The target is the C-deglycosylation enzyme beta subunit from Bacillota, and the binder is a 63-residue minibinder.

Target sequence: MNDKYIIVENSMENTIQEDGVQVFQFRIRIPYYEGVPFSQIDFIRAFVDGREIAPEDLRVVAKTGEVFRMEELSTCLNFFWEYGEGLQIRVMRGGLPRGKHRLDVEAAIRVIYAPKGFGTRAYREFEIV

Starting binder, the first template: NKAEIKLFKQLIKRAKRNIKKFKQLLKNSDDEEEREHFQRQLAIIYSDLKIQKAILKALIANQ

A model of the two together, with the target as the first chain:
Amino acid sequence: MNDKYIIVENSMENTIQEDGVQVFQFRIRIPYYEGVPFSQIDFIRAFVDGREIAPEDLRVVAKTGEVFRMEELSTCLNFFWEYGEGLQIRVMRGGLPRGKHRLDVEAAIRVIYAPKGFGTRAYREFEIV
Amino acid sequence: NKAEIKLFKQLIKRAKRNIKKFKQLLKNSDDEEEREHFQRQLAIIYSDLKIQKAILKALIANQ
């Protein structure tokens, strides 16, 4: 299954953080029909060129600029993943080299009446120029 | 129990509203990635609605 819409087209890029460190980042849309607080994110997994990025190397970046580790999301009641807008994900493994790459994502959210929750898988090929 | 009944009535109302929204989004979309995603959301909403109605029915029966 490939729910490509979840990965925001043309969002995969290298960027420089305020501390001068280069990182790879991308944006993903919520795999649900309405937004949820960050505390309802069950998991986000990312794979670059077939290799999983360790969860401790992922960051979720709020629209207002706050940066959260994956383990911090469960207490984030006041930050929201909005429907239709891309949630920024940073990969704290330096930038990717120039050339063709593949991003795979698995993402899921929790709902109170469905213990399994809801999730999807997506991938896109992209190029770092 | 009363608060739970109110909650599930609100969830059902929201689910029905979202069905209308996503049916309209599908009508207006000619992009295949977008259309496949909206169809998945509709399937999720229908599944949620079925569960919500079952829970509401059980809550009312225990009133």
């Amino acid at each position: 299954m490939n729910d490509k819409y979840i990965i925001v087209e043309n969002s995969m890029e290298n960027t420089i953080q305020e501390d001068g460190v280069q990182v790879f980042q991308f944006r993903i849309r919520i795999p649900y029909y309405e937004g949820v607080p960050f505390s309802q994110i069950d998991f986000i997994r990312a794979f670059v060129d077939g290799r999983e990025i360790a969860p401790e190397d992922l960051r979720v970046v709020a629209k207002t600029g706050e940066v959260f580790r994956m383990e911090e999301l469960s207490t984030c009641l006041n930050f929201f993943w909005e429907y239709g807008e891309g949630l920024q994900i940073r990969v704290m493994r330096g930038g990717l080299p120039r050339g063709k790459h593949r991003l795979d994502v698995e993402a899921a959210i929790r709902v109170i009446y469905a213990p399994k929750g809801f999730g999807t898988r997506a991938y896109r090929e992209f190029e770092i120029v | 129990n009363k608060a739970e009944i109110k909650l599930f009535k609100q969830l059902i109302k929201r689910a029905k509203r979202n069905i209308k929204k996503f049916k309209q989004l599908l009508k207006n979309s000619d992009d295949e990635e977008e259309r496949e995603h909206f169809q998945r959301q509709l399937a999720i909403i229908y599944s949620d609605l079925k569960i919500q109605k079952a829970i509401l029915k059980a809550l009312i029966a225990n009133q």

Every structure and every binding outcome below is computed from a modelled interface, not measured.

### Step 1: N28D

What happens when N28, near the end of the binder's helix 1, gains a negative charge as D28? Predicted affinity stays level, and the template is unchanged. Neither N28 nor D28 has a steady contact with the target, so the charge probably has little to act on here.

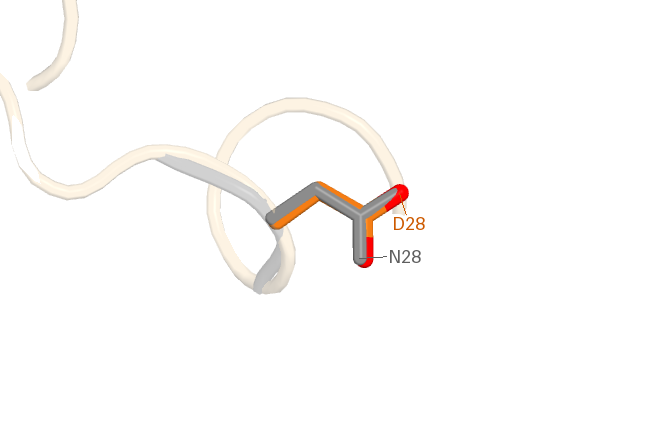
N28D, with the old side chain in gray and the new one in orange; no target residue, which would be blue, is close enough to be drawn. Here and below, any dashes link polar atoms that lie close in one sampled model; a bond that most other predictions lack is treated as absent in the text.

### Step 2: R14Y and E33G

Can the binder swap a charged side chain for an aromatic one on helix 1 (R14Y) while losing another side chain altogether on helix 2 (E33G)? The pair makes no real difference to predicted binding, and the template stays. Yet the contacts thin out. R14 forms a salt bridge with the target's E34, which Y14 only grazes. E33 lies against the target's K4 and pairs with its R124, while G33 has little left to offer. The binder's D48 and Q52 also lose hydrogen bonds to the target's Y113. The contacts alone don't explain the level result.

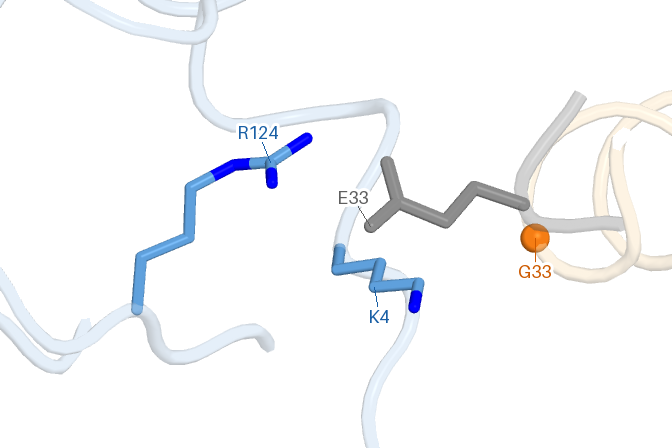
E33G, with the target's K4 and R124.

### Step 3: I44V

Does I44, in the middle of helix 2, need its full size, or will the slightly smaller V44 do? The prediction comes out about even, and I44 stays in the template. Both side chains rest against the target's Y32, Y33 and F118. Valine is also greasy, which probably explains why so little changes.

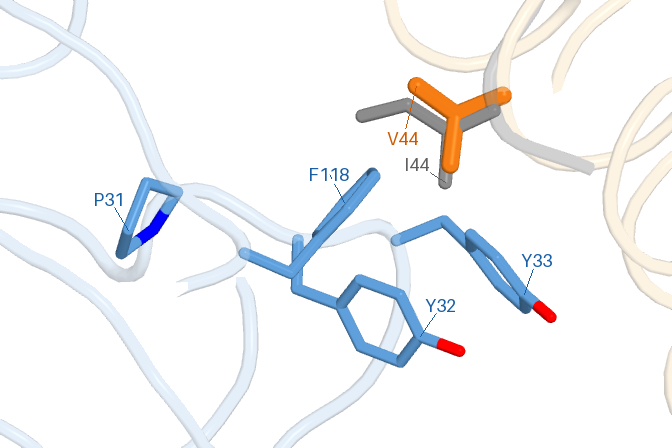
I44V, with the target's P31, Y32, Y33 and F118.

### Step 4: R17K

Does it matter which positive side chain sits at position 17 of helix 1, arginine or lysine? Apparently not: predicted affinity holds steady, and the template keeps R17. Neither version has a steady contact with the target. The one shift is elsewhere, where the binder's E33 now sits near the target's E9, a like charge. Keeping the same charge at a position off the interface is likely a mild change.

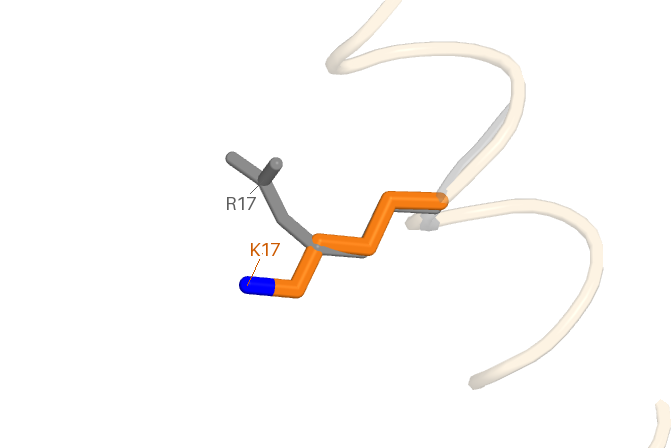
R17K; no target residue is close enough to be drawn.

### Step 5: I45D and D48P

What if helix 2 takes a negative charge in place of a greasy side chain (I45D) and, one turn later, a proline (D48P)? This pair comes out far behind in the prediction, and the template is kept. In the template, I45 lies against the target's Y33, while D48 hydrogen-bonds to Y32, Y33 and Y113 and also touches F118. With both substitutions, the model can't place the binder with confidence, so there are no new contacts to read. Proline tends to break helices and D45 is no longer greasy, so either could be to blame. The step doesn't separate them.

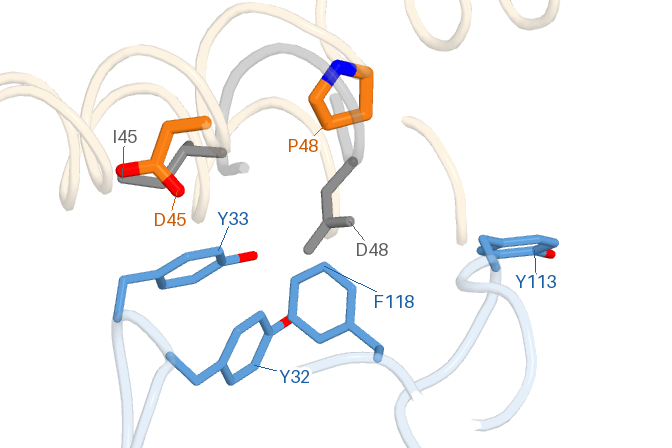
I45D and D48P, with the target's Y32, Y33, Y113 and F118.

### Step 6: F8Y and I55V

How does the binder respond to a hydroxyl added near the start of helix 1 (F8Y) and a little bulk trimmed late in helix 2 (I55V)? Predicted binding is about the same, and neither substitution is carried forward. Y8 still lies against the target's Y113, as F8 does. I55 has only a light touch on that tyrosine, and V55 loses it. Position 8 stays aromatic, which may be what counts there.

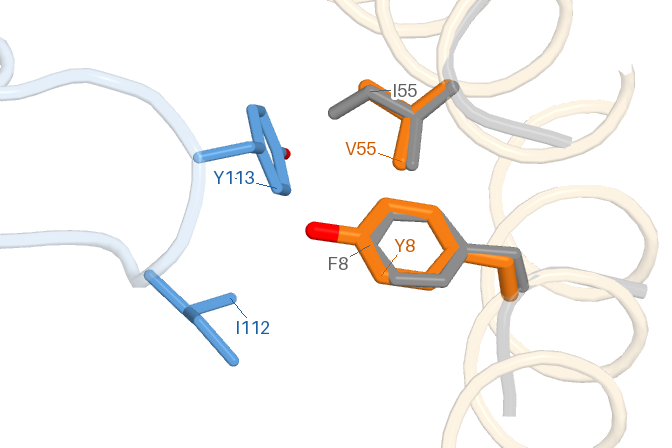
F8Y and I55V, with the target's I112 and Y113.

### Step 7: E34K and H37M

Can helix 2 reverse a charge (E34K) and trade a polar ring for a flexible, greasy chain (H37M)? The two together are predicted to weaken binding, so the template stays. The binder's E34 rests on the target's Y5, but K34 finds no steady partner. H37 also touches Y5 and hydrogen-bonds to the target's D3; M37 keeps only the first contact. Nearby, the binder's Q41 gives up its hydrogen bond to the backbone of the target's Y33 and picks up one to Y83. Losing polar contacts probably costs more than the new ones return, though the blame can't be divided.

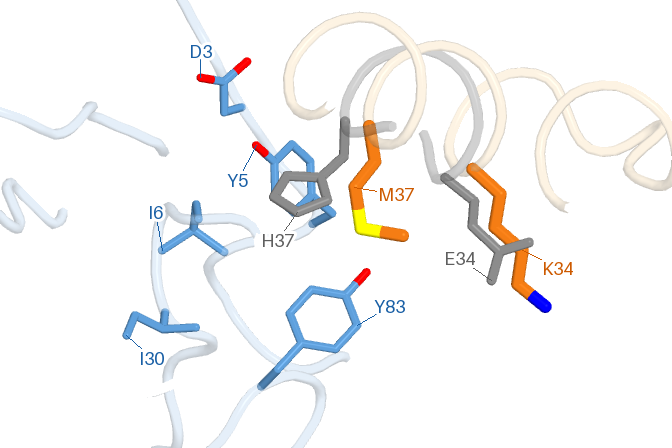
E34K and H37M, with the target's D3, Y5, I6, I30 and Y83.

### Step 8: F22Y and Q41R

What do a hydroxyl on helix 1 (F22Y) and a larger, charged side chain on helix 2 (Q41R) do together? Predicted affinity decreases sharply, and the template is unchanged. F22 normally sits against the target's Y33 and Y83, while Q41 touches Y32 and hydrogen-bonds to the backbone of Y33. The altered binder has no confidently modelled position. Added polarity at 22 or added size and charge at 41 may be at fault, and nothing here tells them apart.

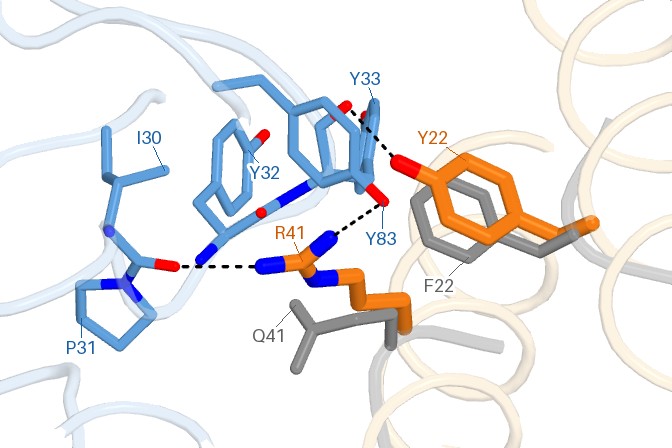
F22Y and Q41R, with the target's I30, P31, Y32, Y33 and Y83.

### Step 9: R14Q and F22T

Can helix 1 give up a charge (R14Q) and an aromatic ring (F22T) at once? It comes out far behind in the prediction, and both original residues stay. Q14 barely reaches the target's E34, where R14 forms a salt bridge. T22 only brushes Y83, where F22 also covers Y33. In step 2, R14Y came with no predicted loss, so suspicion leans towards F22T: threonine is much smaller and has no ring. R14Q is never tested alone, however.

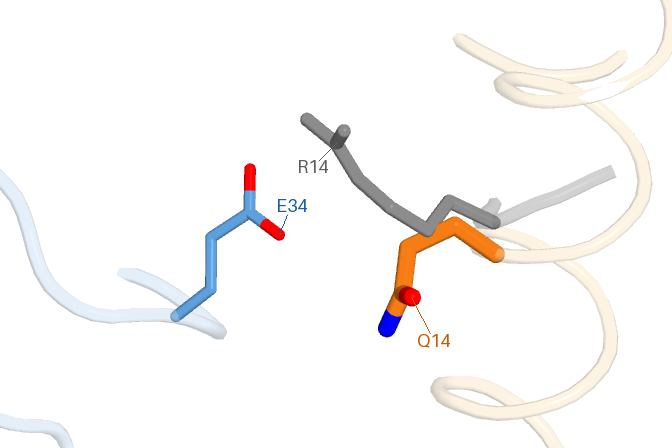
R14Q, with the target's E34.

### Step 10: I19L and N28D

What if N28D returns, this time beside I19L, which only reshapes a greasy side chain on helix 1? The pair comes out ahead in the prediction and becomes the new template, carrying L19 and D28. Neither position has a steady target contact before or after, so the interface doesn't explain the gain. N28D alone made no difference in step 1, which points to I19L or to the combination.

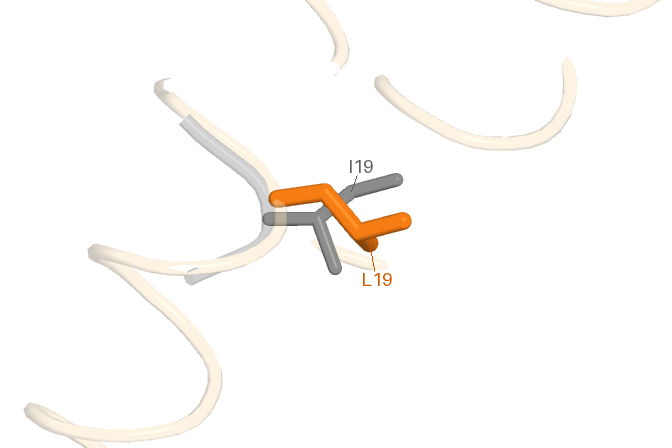
I19L; no target residue is close enough to be drawn.

### Step 11: R40E

What does reversing the charge at position 40 of helix 2 do? Predicted affinity barely moves, and R40 stays in the template. R40 forms a salt bridge with the target's D3, whereas E40 only grazes M1. The binder's H37 now lies against D3, which may make up for part of the loss.

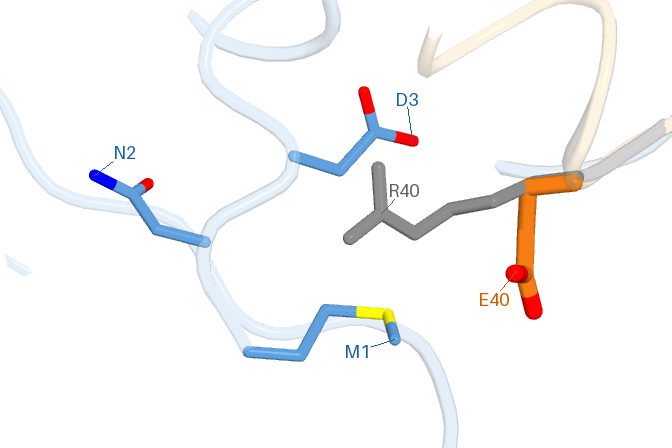
R40E, with the target's M1, N2 and D3.

### Step 12: H37L and R40L

Will two leucines serve helix 2 in place of a polar ring (H37L) and a positive charge (R40L)? This substitution pair is predicted to weaken binding severely, and the template is kept. L37 still touches the target's Y5 but loses the hydrogen bond to D3, and L40 has no steady contact. The binder's E33 and E34 lose theirs as well, including the salt bridge to R124. Leucine can't replace polar or charged partners, a likely factor here. Since R40E was tolerated, losing the R40 salt bridge alone seems too little to explain the drop.

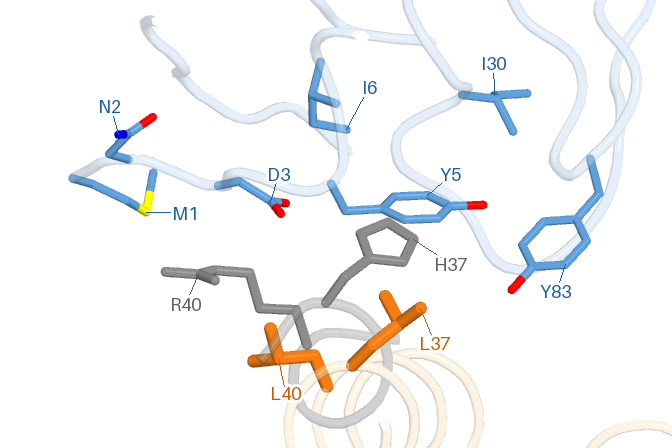
H37L and R40L, with the target's M1, N2, D3, Y5, I6, I30 and Y83.

### Step 13: A43K and A58K

Does helix 2 accept two long, positively charged side chains, A43K and A58K? Predicted binding stays where it was, and the alanines remain in the template. None of the four side chains has a steady target contact, so the added charge probably lies away from the interface.

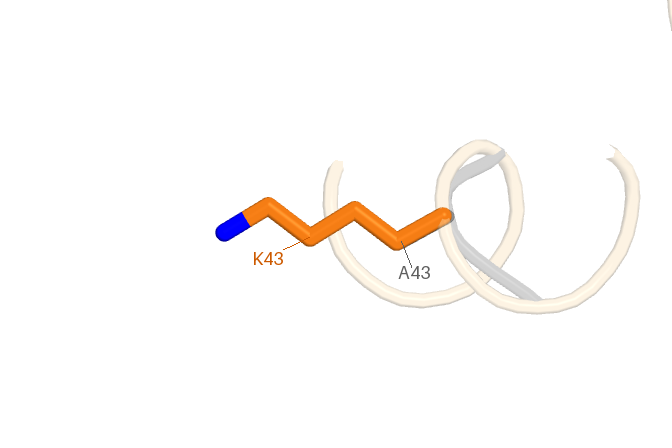
A43K; no target residue is close enough to be drawn.

### Step 14: L11K

What happens when L11, on helix 1, gives up its greasy side chain for a charged one? L11K is predicted to strengthen binding, and K11 joins L19 and D28 in the new template. The contacts suggest otherwise: L11 rests on the target's Y113, while K11 barely meets I112. The binder's D48 also loses its touch on F118. The contacts offer no reason for the gain; at most, they suggest that L11's contact was worth little.

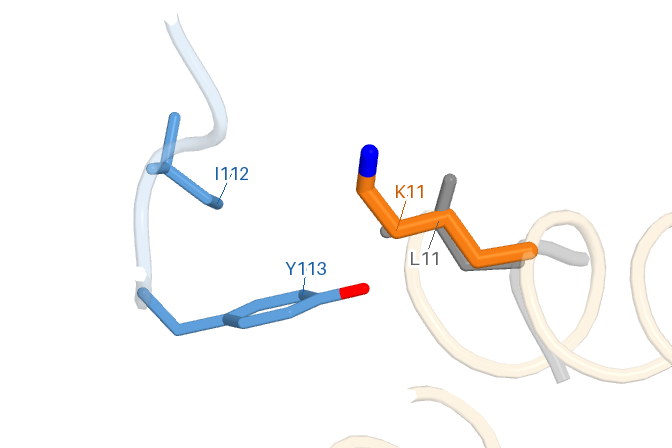
L11K, with the target's I112 and Y113.

### Step 15: I51K

Does the same kind of swap, greasy to positive, work at I51 on helix 2? Here it comes out behind in the prediction, and I51 stays. K51 still lies against the target's Y113 and even hydrogen-bonds to its backbone. But the binder's F8 loses contact with I112, and D48 loses its hydrogen bond to Y113. A charged side chain is probably a poorer fit than a greasy one at this spot, even with contact kept.

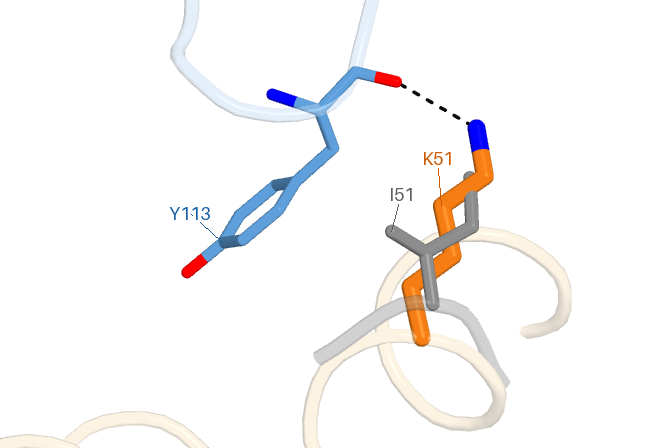
I51K, with the target's Y113.

### Step 16: A15V and R40Q

Can the binder take a little more bulk on helix 1 (A15V) and a neutral side chain at position 40 (R40Q)? Predicted affinity decreases, and the template is unchanged. V15 only grazes the target's Y33, just as A15 does. Q40 loses the salt bridge to D3, but R40E lost it too without a predicted penalty. The binder's F8 and D48 also lose contacts, with I112 and Y113 respectively. The extra bulk at 15 may matter, but the pair leaves that open.

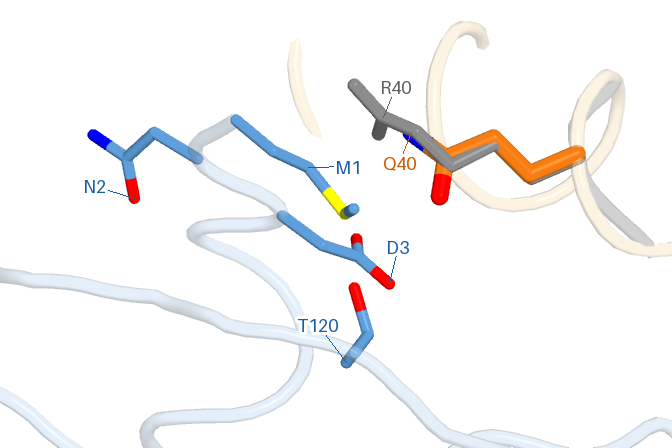
R40Q, with the target's M1, N2, D3 and T120.

### What this target wants from a binder

The best design is the template from step 14, with L11K, I19L and N28D. It comes out far ahead of the starting binder in the prediction.

Best design: NKAEIKLFKQKIKRAKRNLKKFKQLLKDSDDEEEREHFQRQLAIIYSDLKIQKAILKALIANQ

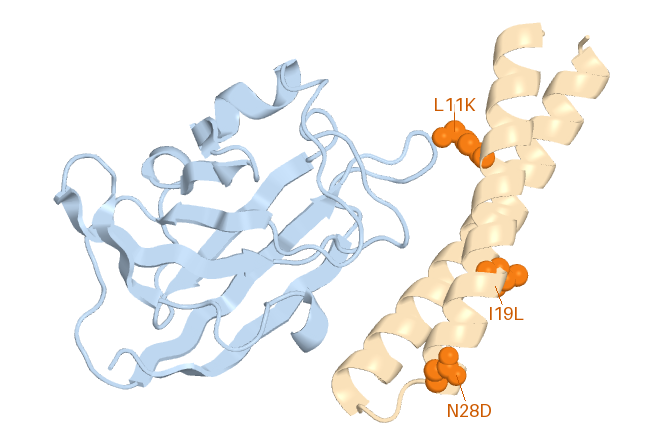
The whole complex, with the target in pale blue, the binder in pale orange and the side chains that differ from the start as orange spheres.

The target offers a cluster of aromatic residues, Y32, Y33, Y83, Y113 and F118, with charged residues nearby. The predictions favor greasy side chains against that cluster: an aromatic at 8, phenylalanine at 22, isoleucine or valine at 44, and isoleucine at 45 and 51. Between them, Q41 and D48 supply hydrogen bonds. Both pairs that altered F22 fell far behind, as did the pairs containing Q41R and D48P, though none of these substitutions was tested alone.

Along the charged edge, H37 looks worth keeping, since both pairs that replaced it lost ground. E34 is best left alone too, though E34K was only tried alongside H37M. The salt bridges from R14, E33 and R40 seem less critical, as each was lost in at least one step without a predicted penalty.

The predictions advise against a charge at 51 and, more tentatively, against proline or a new charge in the middle of helix 2. Lysine at 11 is favored, and leucine at 19 probably is, but the contacts explain neither. Touching the target more is not always predicted to mean binding it better.